# Side-chain swaps in a minibinder for an Acinetobacter FCP1 homology protein

The starting design was a helical minibinder of 82 residues with no reliably predicted placement on its target, an FCP1 homology domain-containing protein from Acinetobacter. The target sequence may cover just one domain.

Target: MILLLDIDGVLETSPSWKKPEFLEDKFYKFNESSLKNLIEIIDKINPEIILTTTHRVNYNLMEWNQIFELRGIHVGKISKINDVKKAIDIKKRNVEIEEWFSNNRTAEFLILDDDKSLNELTDNLKNHWIQIDAMLGITESIKNQILEKINNFNYR

Starting binder: MSRRRRRQIRELREFFRRVRRLPNYIFYILLFFLEDNGNPELFDEFFDDPDDDFDDEEFFEYLAEFFEENGLDFDEFLERFR

In silico complex, binder last:
Amino acid sequence: MILLLDIDGVLETSPSWKKPEFLEDKFYKFNESSLKNLIEIIDKINPEIILTTTHRVNYNLMEWNQIFELRGIHVGKISKINDVKKAIDIKKRNVEIEEWFSNNRTAEFLILDDDKSLNELTDNLKNHWIQIDAMLGITESIKNQILEKINNFNYR
Amino acid sequence: MSRRRRRQIRELREFFRRVRRLPNYIFYILLFFLEDNGNPELFDEFFDDPDDDFDDEEFFEYLAEFFEENGLDFDEFLERFR
Repeated sequence: MILLLDIDGVLETSPSWKKPEFLEDKFYKFNESSLKNLIEIIDKINPEIILTTTHRVNYNLMEWNQIFELRGIHVGKISKINDVKKAIDIKKRNVEIEEWFSNNRTAEFLILDDDKSLNELTDNLKNHWIQIDAMLGITESIKNQILEKINNFNYR
Repeated sequence: MSRRRRRQIRELREFFRRVRRLPNYIFYILLFFLEDNGNPELFDEFFDDPDDDFDDEEFFEYLAEFFEENGLDFDEFLERFR
């Protein structure tokens, strides 16, 4: 099971233009509800996490593991959606996900993202999108939707 | 505001329209830019007088004015997004 995971608007839910909070590693403090719900999802399904966040260009995978571990997130496998090295070279989210899917033909994935460009996904990819409200992050309701969708993959 | 600065603001706005990112990414880069320039206290000052209902254009104008008032190099800042 793969989770394509964004951070801004999913784990970090700042109101527009307000000062964000940081932990001692100089990365964002995550929304407490999103963090709790993500940890429960990971504990239940042990997913592979693929980072889609723009922040992915600023850290290697060892550093990403340290960022997650400091926040209580323990993931068996983490990777990045592509090898883009500079923020200026990052494309629209829908384009990057379409390109990833064209090279990674799998049916067992979900997209956890608030980015509205995902309305432009092809219908089969859009069915894998769990649309997050950027102000709320991963709510209990969103967690339940994720777990229900994963259960449906198992009992098609 | 100079013609060069207006062009720089348009480039930054176009970047964020193209990638549809939340403003948090700008704040993340701003924090490290100010620390690298020896001015970490300016990060708190940037937020001392925020208008919570800025639209995107008002925000980028505020950002450009903040750089000018504090003698910060906006070209160097924009390179962080490249």

All structures and effects here were computed, and none was confirmed by experiment. Each variant was built on and compared with the template, the best design up to that point. Residues belong to the binder unless identified as the target's.

## Histidine in place of Asp44 and Asp52, glutamate in place of Asp56

This variant ranked worse and was dropped. The swaps removed two negative charges and lengthened a third acidic side chain across helix 3, helix 4 and the loop between them. Neither design docked reliably, so contacts could not explain the difference.

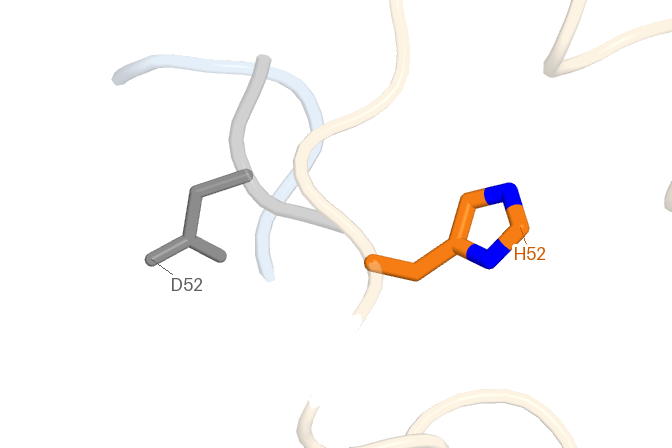
Histidine in place of Asp52, with the old binder laid onto the new pose and no target residue near enough to draw; close-ups show old side chains gray, new ones orange and target residues blue. In every panel, a dashed line is a polar contact in that particular model; the text goes by what most predictions agree on, which may be fewer bonds.

## Leucine in place of Val19, glycine in place of Arg20, histidine in place of Asn24

The predicted effect was positive, and this variant became the template. The binder now had a defined position. In helix 1, Leu19 lay against target Ile90, while loop residue Gly20 made no lasting contact. In helix 2, His24 hydrogen-bonded to target Glu12 and the backbone of target Ser14, and its own backbone bonded to target Tyr28. Histidine's polar ring plausibly suited that pocket, though no swap was tested alone.

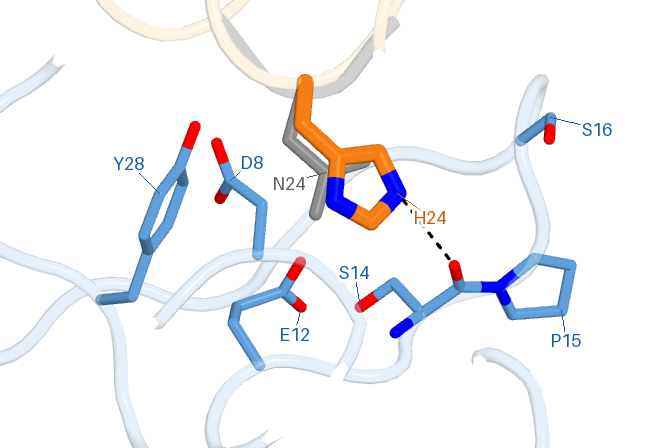
Histidine in place of Asn24, near target Glu12, Ser14 and Tyr28.

## Valine in place of Pro23, threonine in place of Glu35, proline in place of Phe54

Predicted affinity decreased sharply, and the placement became uncertain. Pro23 had rested on target Ser16 and Trp17, loop residue Phe54 had also touched that tryptophan, and Glu35 had formed a salt bridge with target Lys26. Threonine could not supply that charge, but any of the swaps might have mattered.

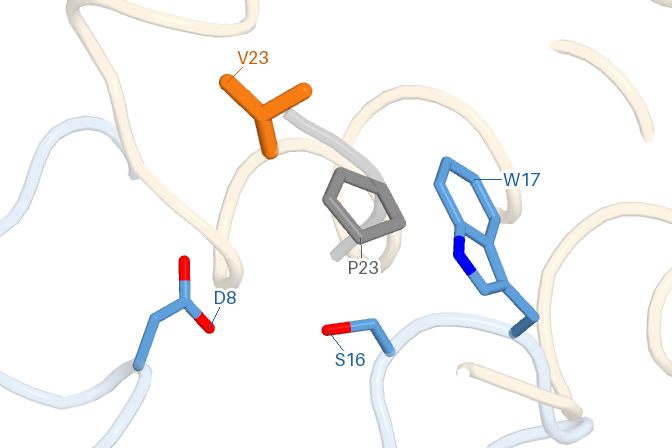
Valine in place of Pro23, laid onto the earlier pose near target Ser16 and Trp17.

## Asparagine in place of Arg21, arginine in place of His24, valine in place of Phe54, methionine in place of Arg82

The ranking hardly moved, and the template stayed. Asn21 gave up salt bridges to target Asp6, Asp113 and Asp114, but also removed a like charge near target Arg93. Arg24 formed a salt bridge with target Glu12, Val54 still touched target Trp17, and residue 82 remained peripheral. Gains and losses may have cancelled.

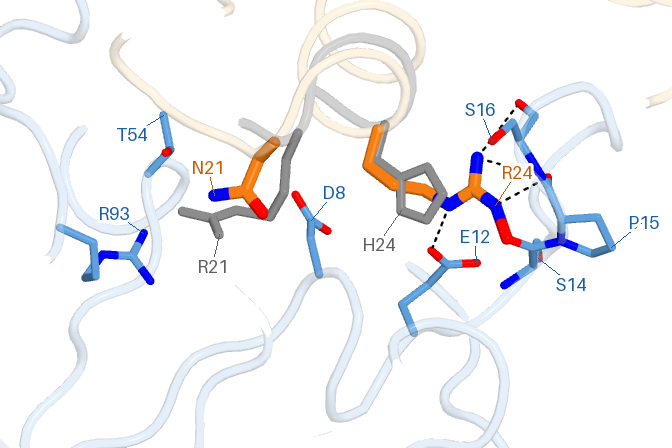
Arginine in place of His24 and asparagine in place of Arg21, near target Asp8, Glu12 and Arg93.

## Valine in place of Pro50, leucine in place of Phe81

This was a better predicted binder and became the template. Pro50 had made no consistent contact from its loop, whereas Val50 reached target Trp17. Leu81, in helix 5, only grazed target Ala87, and the backbone hydrogen bond to target Ile88 passed from residue 81 to Arg82. Extra nonpolar cover for the tryptophan may have helped, even as Phe15 left target Ala87 and Ile88.

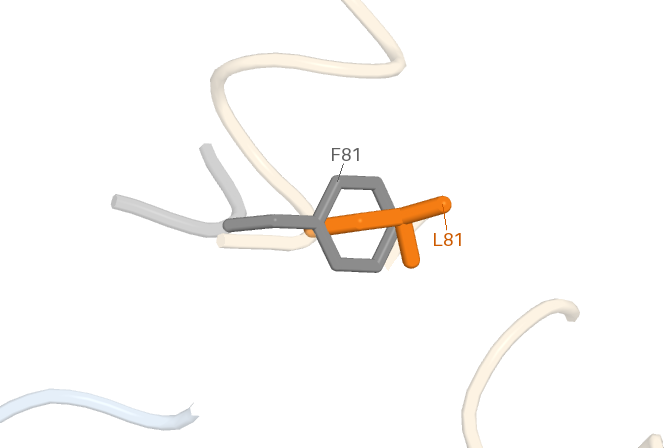
Leucine in place of Phe81, with no target residue near enough to draw.

## Alanine in place of Pro23, phenylalanine in place of Tyr28, aspartate in place of Glu35, leucine in place of Phe59

These swaps were expected to hurt badly, and the binder lost its defined position. Pro23 and Phe59 had both touched target Trp17, and Glu35 had paired with target Lys26. The binder's Tyr28 had nestled among target Phe27, His55 and Tyr59, hydrogen-bonding to the last. Phenylalanine lacked the hydroxyl for such a bond, one possible cause among several.

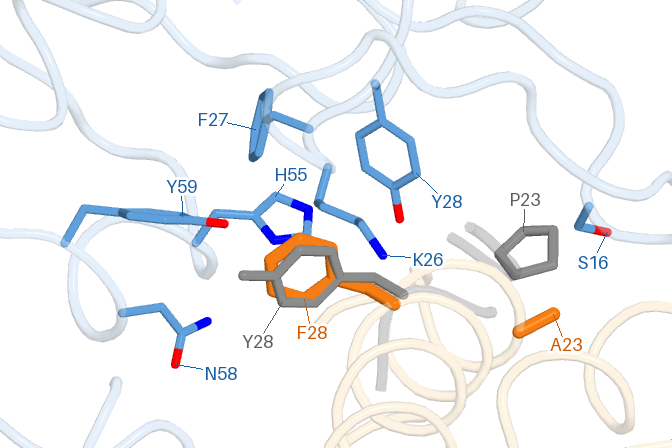
Phenylalanine in place of Tyr28 and alanine in place of Pro23, near target Ser16, Phe27, His55 and Tyr59.

## Glutamate in place of Leu31, valine in place of Phe43, glutamine in place of Arg82

The variant ranked far worse and had no dependable placement. Leu31 and Phe43 had both covered target Phe22, which a charged group and a smaller side chain probably did poorly. Arg82 had bonded to target Ala87 and Ile88 through its backbone, which glutamine could in principle do too.

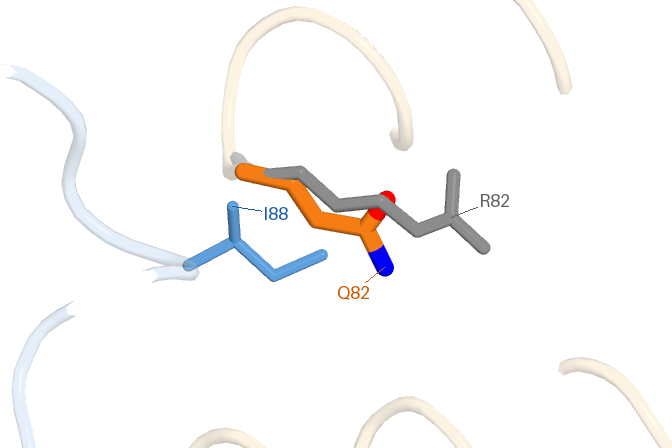
Glutamine in place of Arg82, near target Ile88.

## Isoleucine in place of Leu19, aspartate in place of Phe47, leucine in place of Asp52

Predicted affinity was essentially unchanged, so the template stayed. Phe47 had lain along target Lys18, Lys19 and Pro20. Asp47 stayed against both lysines and formed a salt bridge with target Lys19, while Asp44 lost its own. Leu52 gained contact with target Lys18, and Ile19 only brushed target Ile90. The lysine-rich loop apparently accepted an acid as well as a ring.

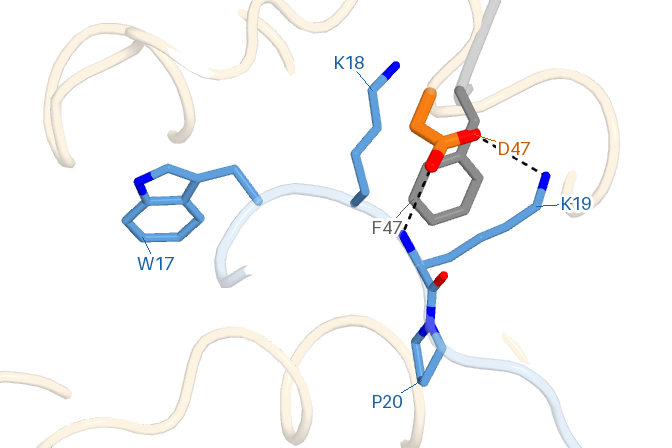
Aspartate in place of Phe47, near target Lys18, Lys19 and Pro20.

## Leucine in place of Phe27, isoleucine in place of Phe47, glutamate in place of Asp52

The predicted effect was negative, and the docking became unreliable. Phe27 had touched target Trp17 and Pro20, Phe47 had lined the same loop, and Asp52 had scarcely reached it. Leucine and isoleucine offered neither a broad ring nor polar bonds in compensation, which may explain the loss.

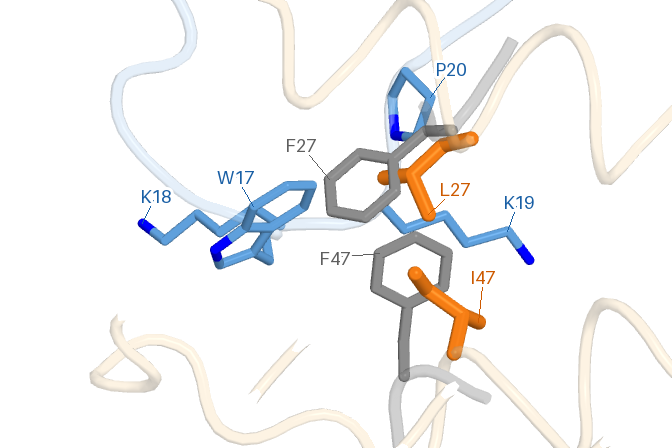
Isoleucine in place of Phe47 and leucine in place of Phe27, near target Trp17 through Pro20.

## Valine in place of Leu19, methionine in place of Phe32, valine in place of Phe47

This was a much poorer predicted binder, with no settled position. Leu19 had touched target Ile90, Phe32 target Lys26, and Phe47 target Lys18 through Pro20. Trimming nonpolar surface at three separate patches may have been too much at once.

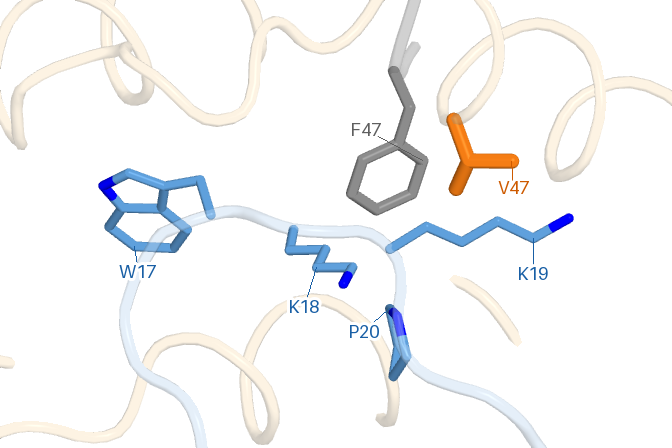
Valine in place of Phe47, near target Lys18, Lys19 and Pro20.

## Tyrosine in place of His24, alanine in place of Val50, leucine in place of Phe54

Predicted affinity decreased, and the variant was set aside. Tyr24 filled the same pocket but lacked histidine's hydrogen bond to target Glu12, bonding to the backbone of target Ser14 instead. Ala50 and Leu54 both lost their predecessors' contact with target Trp17. Uncovering that ring was a plausible cost.

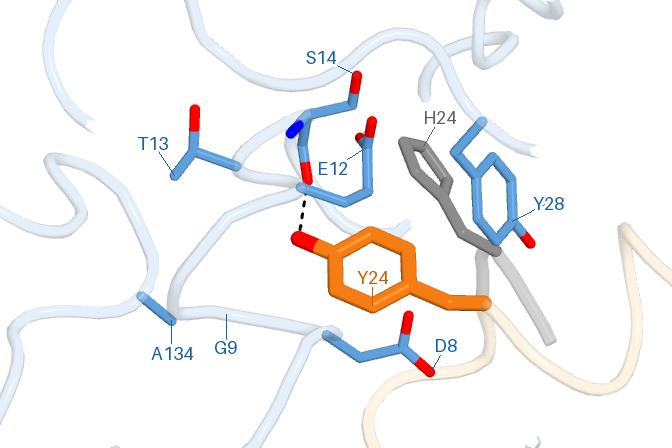
Tyrosine in place of His24, near target Asp8, Glu12, Ser14 and Tyr28.

## Asparagine in place of Leu22, lysine in place of Phe27, phenylalanine in place of Leu34, glutamine in place of Arg82

This variant ranked far better and took over as the template. Loop residue Leu22 had hardly reached target Asp8, but Asn22 hydrogen-bonded to it. Lys27 kept phenylalanine's contacts with target Trp17 and Pro20 and added hydrogen bonds to the backbone of target Ser16 and Lys18. A carbon chain ending in an amine could serve both roles.

Residue 34 stayed off the interface, and Gln82 preserved arginine's contacts. The new polar bonds were the likeliest source of the gain, which came although His24 lost its bond to target Glu12 and Leu19 left target Ile90.

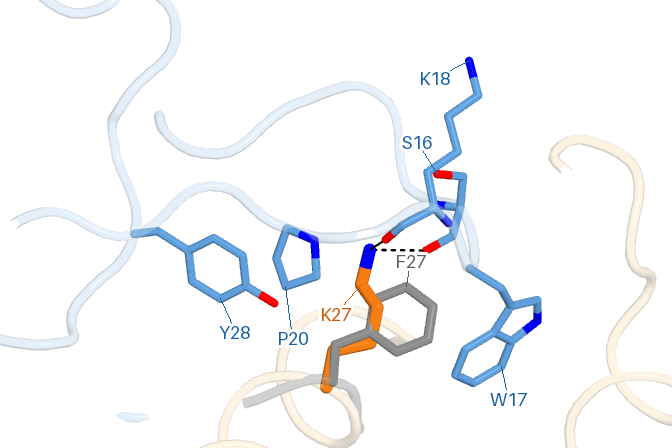
Lysine in place of Phe27, near target Ser16, Trp17, Lys18 and Pro20.

## Histidine in place of Leu31, aspartate in place of Glu35, proline in place of Asp52

The predicted effect was strongly negative. His31 still touched target Phe22, and Asp35 kept the salt bridge to target Lys26, though it no longer lay against that side chain. Pro52 lost aspartate's contact with target Lys18. These modest changes did not readily explain so large a drop.

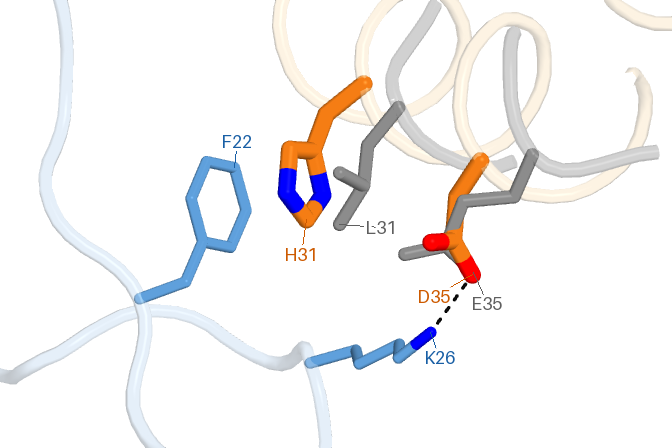
Histidine in place of Leu31 and aspartate in place of Glu35, near target Phe22 and Lys26.

## Valine in place of Phe15, tyrosine in place of Pro23, lysine in place of His24, isoleucine in place of Phe43

Predicted affinity fell steeply. Val15 largely withdrew from target Ala87 and Ile88, Tyr23 lost proline's contacts with target Pro15 and Ser16, and Ile43 no longer reached target Pro20 or Phe22. Lys24 gained a salt bridge with target Glu12, but Asn22 lost its bond to target Asp8. The new charge pair apparently could not offset these losses.

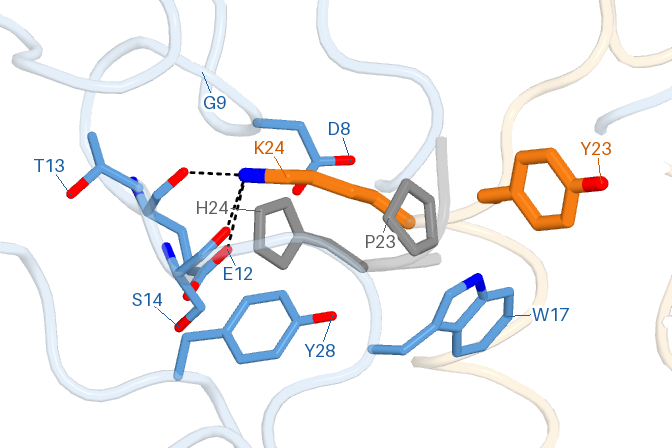
Lysine in place of His24 and tyrosine in place of Pro23, near target Asp8, Glu12 and Trp17.

## Leucine in place of Phe15, tyrosine in place of Leu31, arginine in place of Phe32

Together these swaps were expected to help, and the variant became the template. Tyr31 extended leucine's contact with target Phe22 to target Lys26. Arg32 lay along that lysine, as phenylalanine had, and added a hydrogen bond to target Tyr59. Leu15 only skimmed target Ile88, but Leu19 now touched it. The longer reach from helix 2 probably contributed.

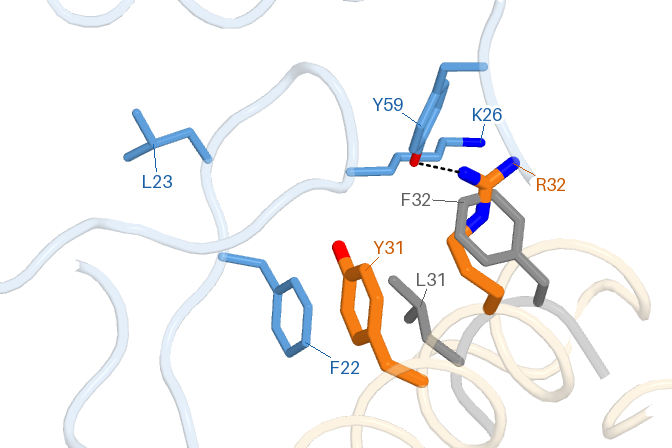
Tyrosine in place of Leu31 and arginine in place of Phe32, near target Phe22, Lys26 and Tyr59.

## Arginine in place of Leu19, leucine in place of Phe43

The pair gave a poorer predicted binder. Arg19 kept contact with target Ala87 but lost target Ile88. Phe43 had spanned target Lys19, Pro20 and Phe22, whereas Leu43 just grazed the last. Both swaps thinned nonpolar contact, and either could have been responsible.

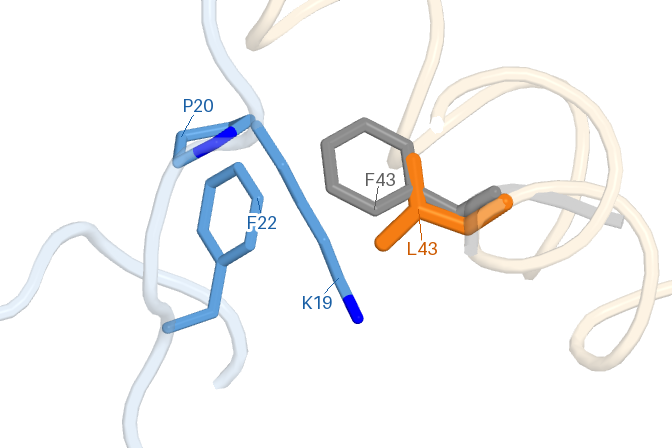
Leucine in place of Phe43, near target Lys19, Pro20 and Phe22.

## Asparagine in place of Tyr25, tryptophan in place of Tyr31

This variant ranked much worse. From helix 2, Tyr25 had lain against target Thr54, His55 and Ala87 and hydrogen-bonded to target Asn58. The shorter Asn25 managed only a bond to target Thr54. Trp31 kept tyrosine's partners, but neighboring Arg32 lost target Lys26 and Tyr59. Both the vacated space and the bulkier ring may have hurt.

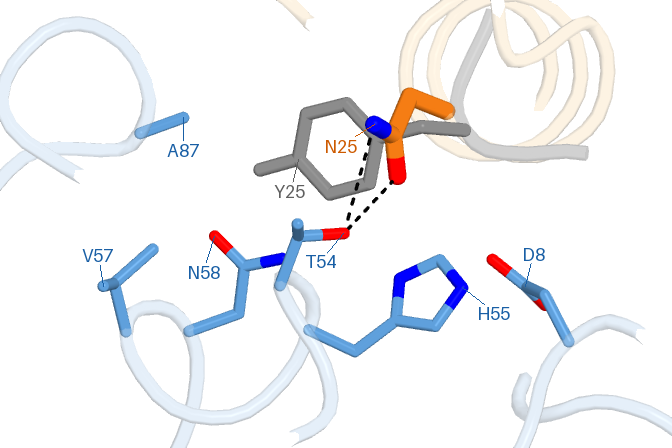
Asparagine in place of Tyr25, near target Thr54, His55, Asn58 and Ala87.

## Aspartate in place of Tyr31, glutamine in place of Asp52, tyrosine in place of Phe59, phenylalanine in place of Gln82

A large decrease in predicted affinity followed. Asp31 lost target Lys26 and left a charge against target Phe22, probably a poor match. The binder's Tyr59 touched target Ser16 instead of Trp17, and Phe16 also left that tryptophan, although Gln52 reached it. Phe82 kept contact with target Ile88 but lost the backbone bond to target Ala87.

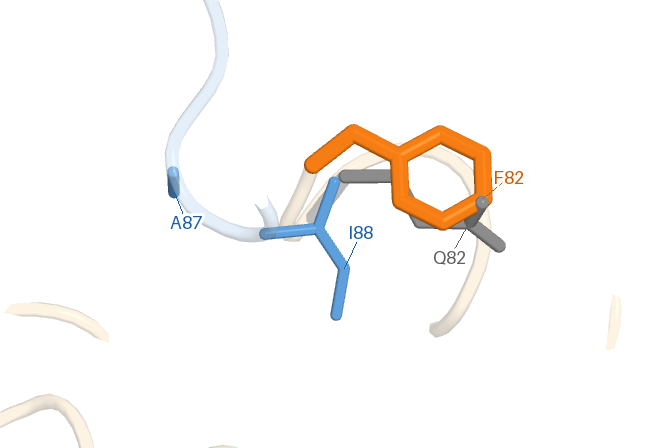
Phenylalanine in place of Gln82, near target Ala87 and Ile88.

## Valine in place of Asn22, arginine in place of His24, glutamate in place of Asp56

The variant was a far poorer predicted binder. Val22 and Glu56 lost their predecessors' hydrogen bonds to target Asp8 and Trp17, respectively. Phe16, Ile26 and Lys27 also came away from that tryptophan. Arg24 formed a salt bridge with target Glu12, but arginine had appeared there earlier without a net penalty, so the lost contacts seemed the likelier cause.

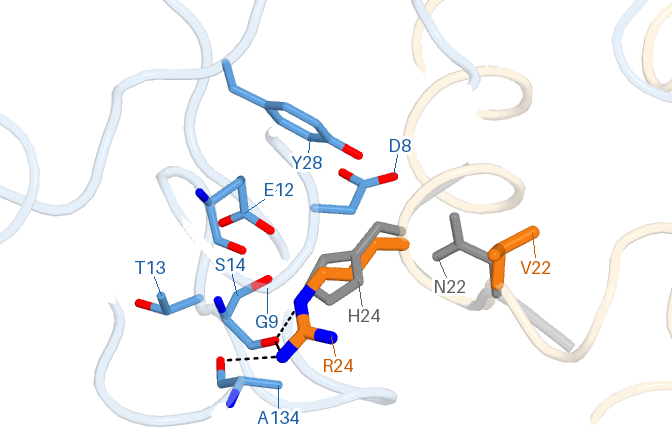
Arginine in place of His24 and valine in place of Asn22, near target Asp8, Glu12 and Ser14.

## The best design and what the predictions favored

The best design was the template that introduced Leu15, Tyr31 and Arg32. It also carried Leu19, Gly20, Asn22, His24, Lys27, Phe34, Val50, Leu81 and Gln82. It ranked far better than the start and had a confidently predicted interface.

Final binder: MSRRRRRQIRELRELFRRLGRNPHYIKYILYRFFEDNGNPELFDEFFDDVDDDFDDEEFFEYLAEFFEENGLDFDEFLERLQ

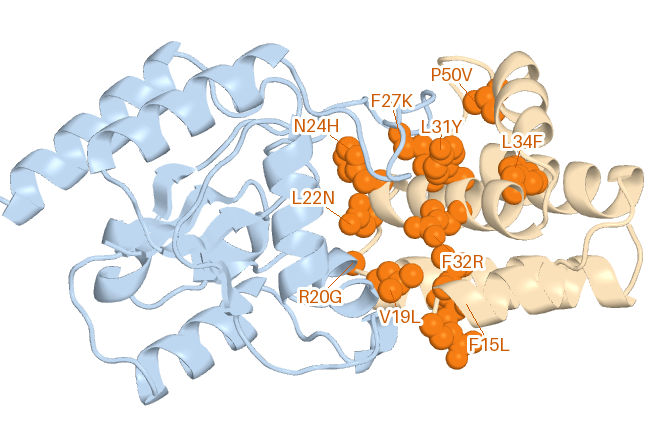
The whole final complex, with the target pale blue, the binder pale orange and side chains that differ from the start as orange spheres.

The predictions favored enclosing target Trp17 with nonpolar side chains, here Phe16, Pro23, Ile26, Phe59 and Phe60, with Asp56 supplying a hydrogen bond. Lysine at 27 combined contact with that ring and bonds to the surrounding loop. Near target Asp8 and Glu12, a hydrogen-bond donor at 22 and histidine at 24 were preferred, and variants with a positive charge at 24 brought no net gain.

Helix 2 carried much of the remaining interface. Tyrosines at 25 and 28 offered rings to target His55 and hydrogen bonds to target Asn58 and Tyr59. Tyr31, Arg32 and Glu35 surrounded target Lys26. Outside that helix, Phe43 covered target Pro20 and Phe22, a ring or an acid at 47 met the lysine-rich loop, and Leu19 and the backbone at 82 held the patch around target Ala87 and Ile88.

Variants ranked worse when they replaced Pro23, shrank Tyr25 or Phe43, shortened Glu35, or put an acid at 31 or an aliphatic side chain at 47. Every swap came with others, so these were patterns to avoid rather than isolated effects.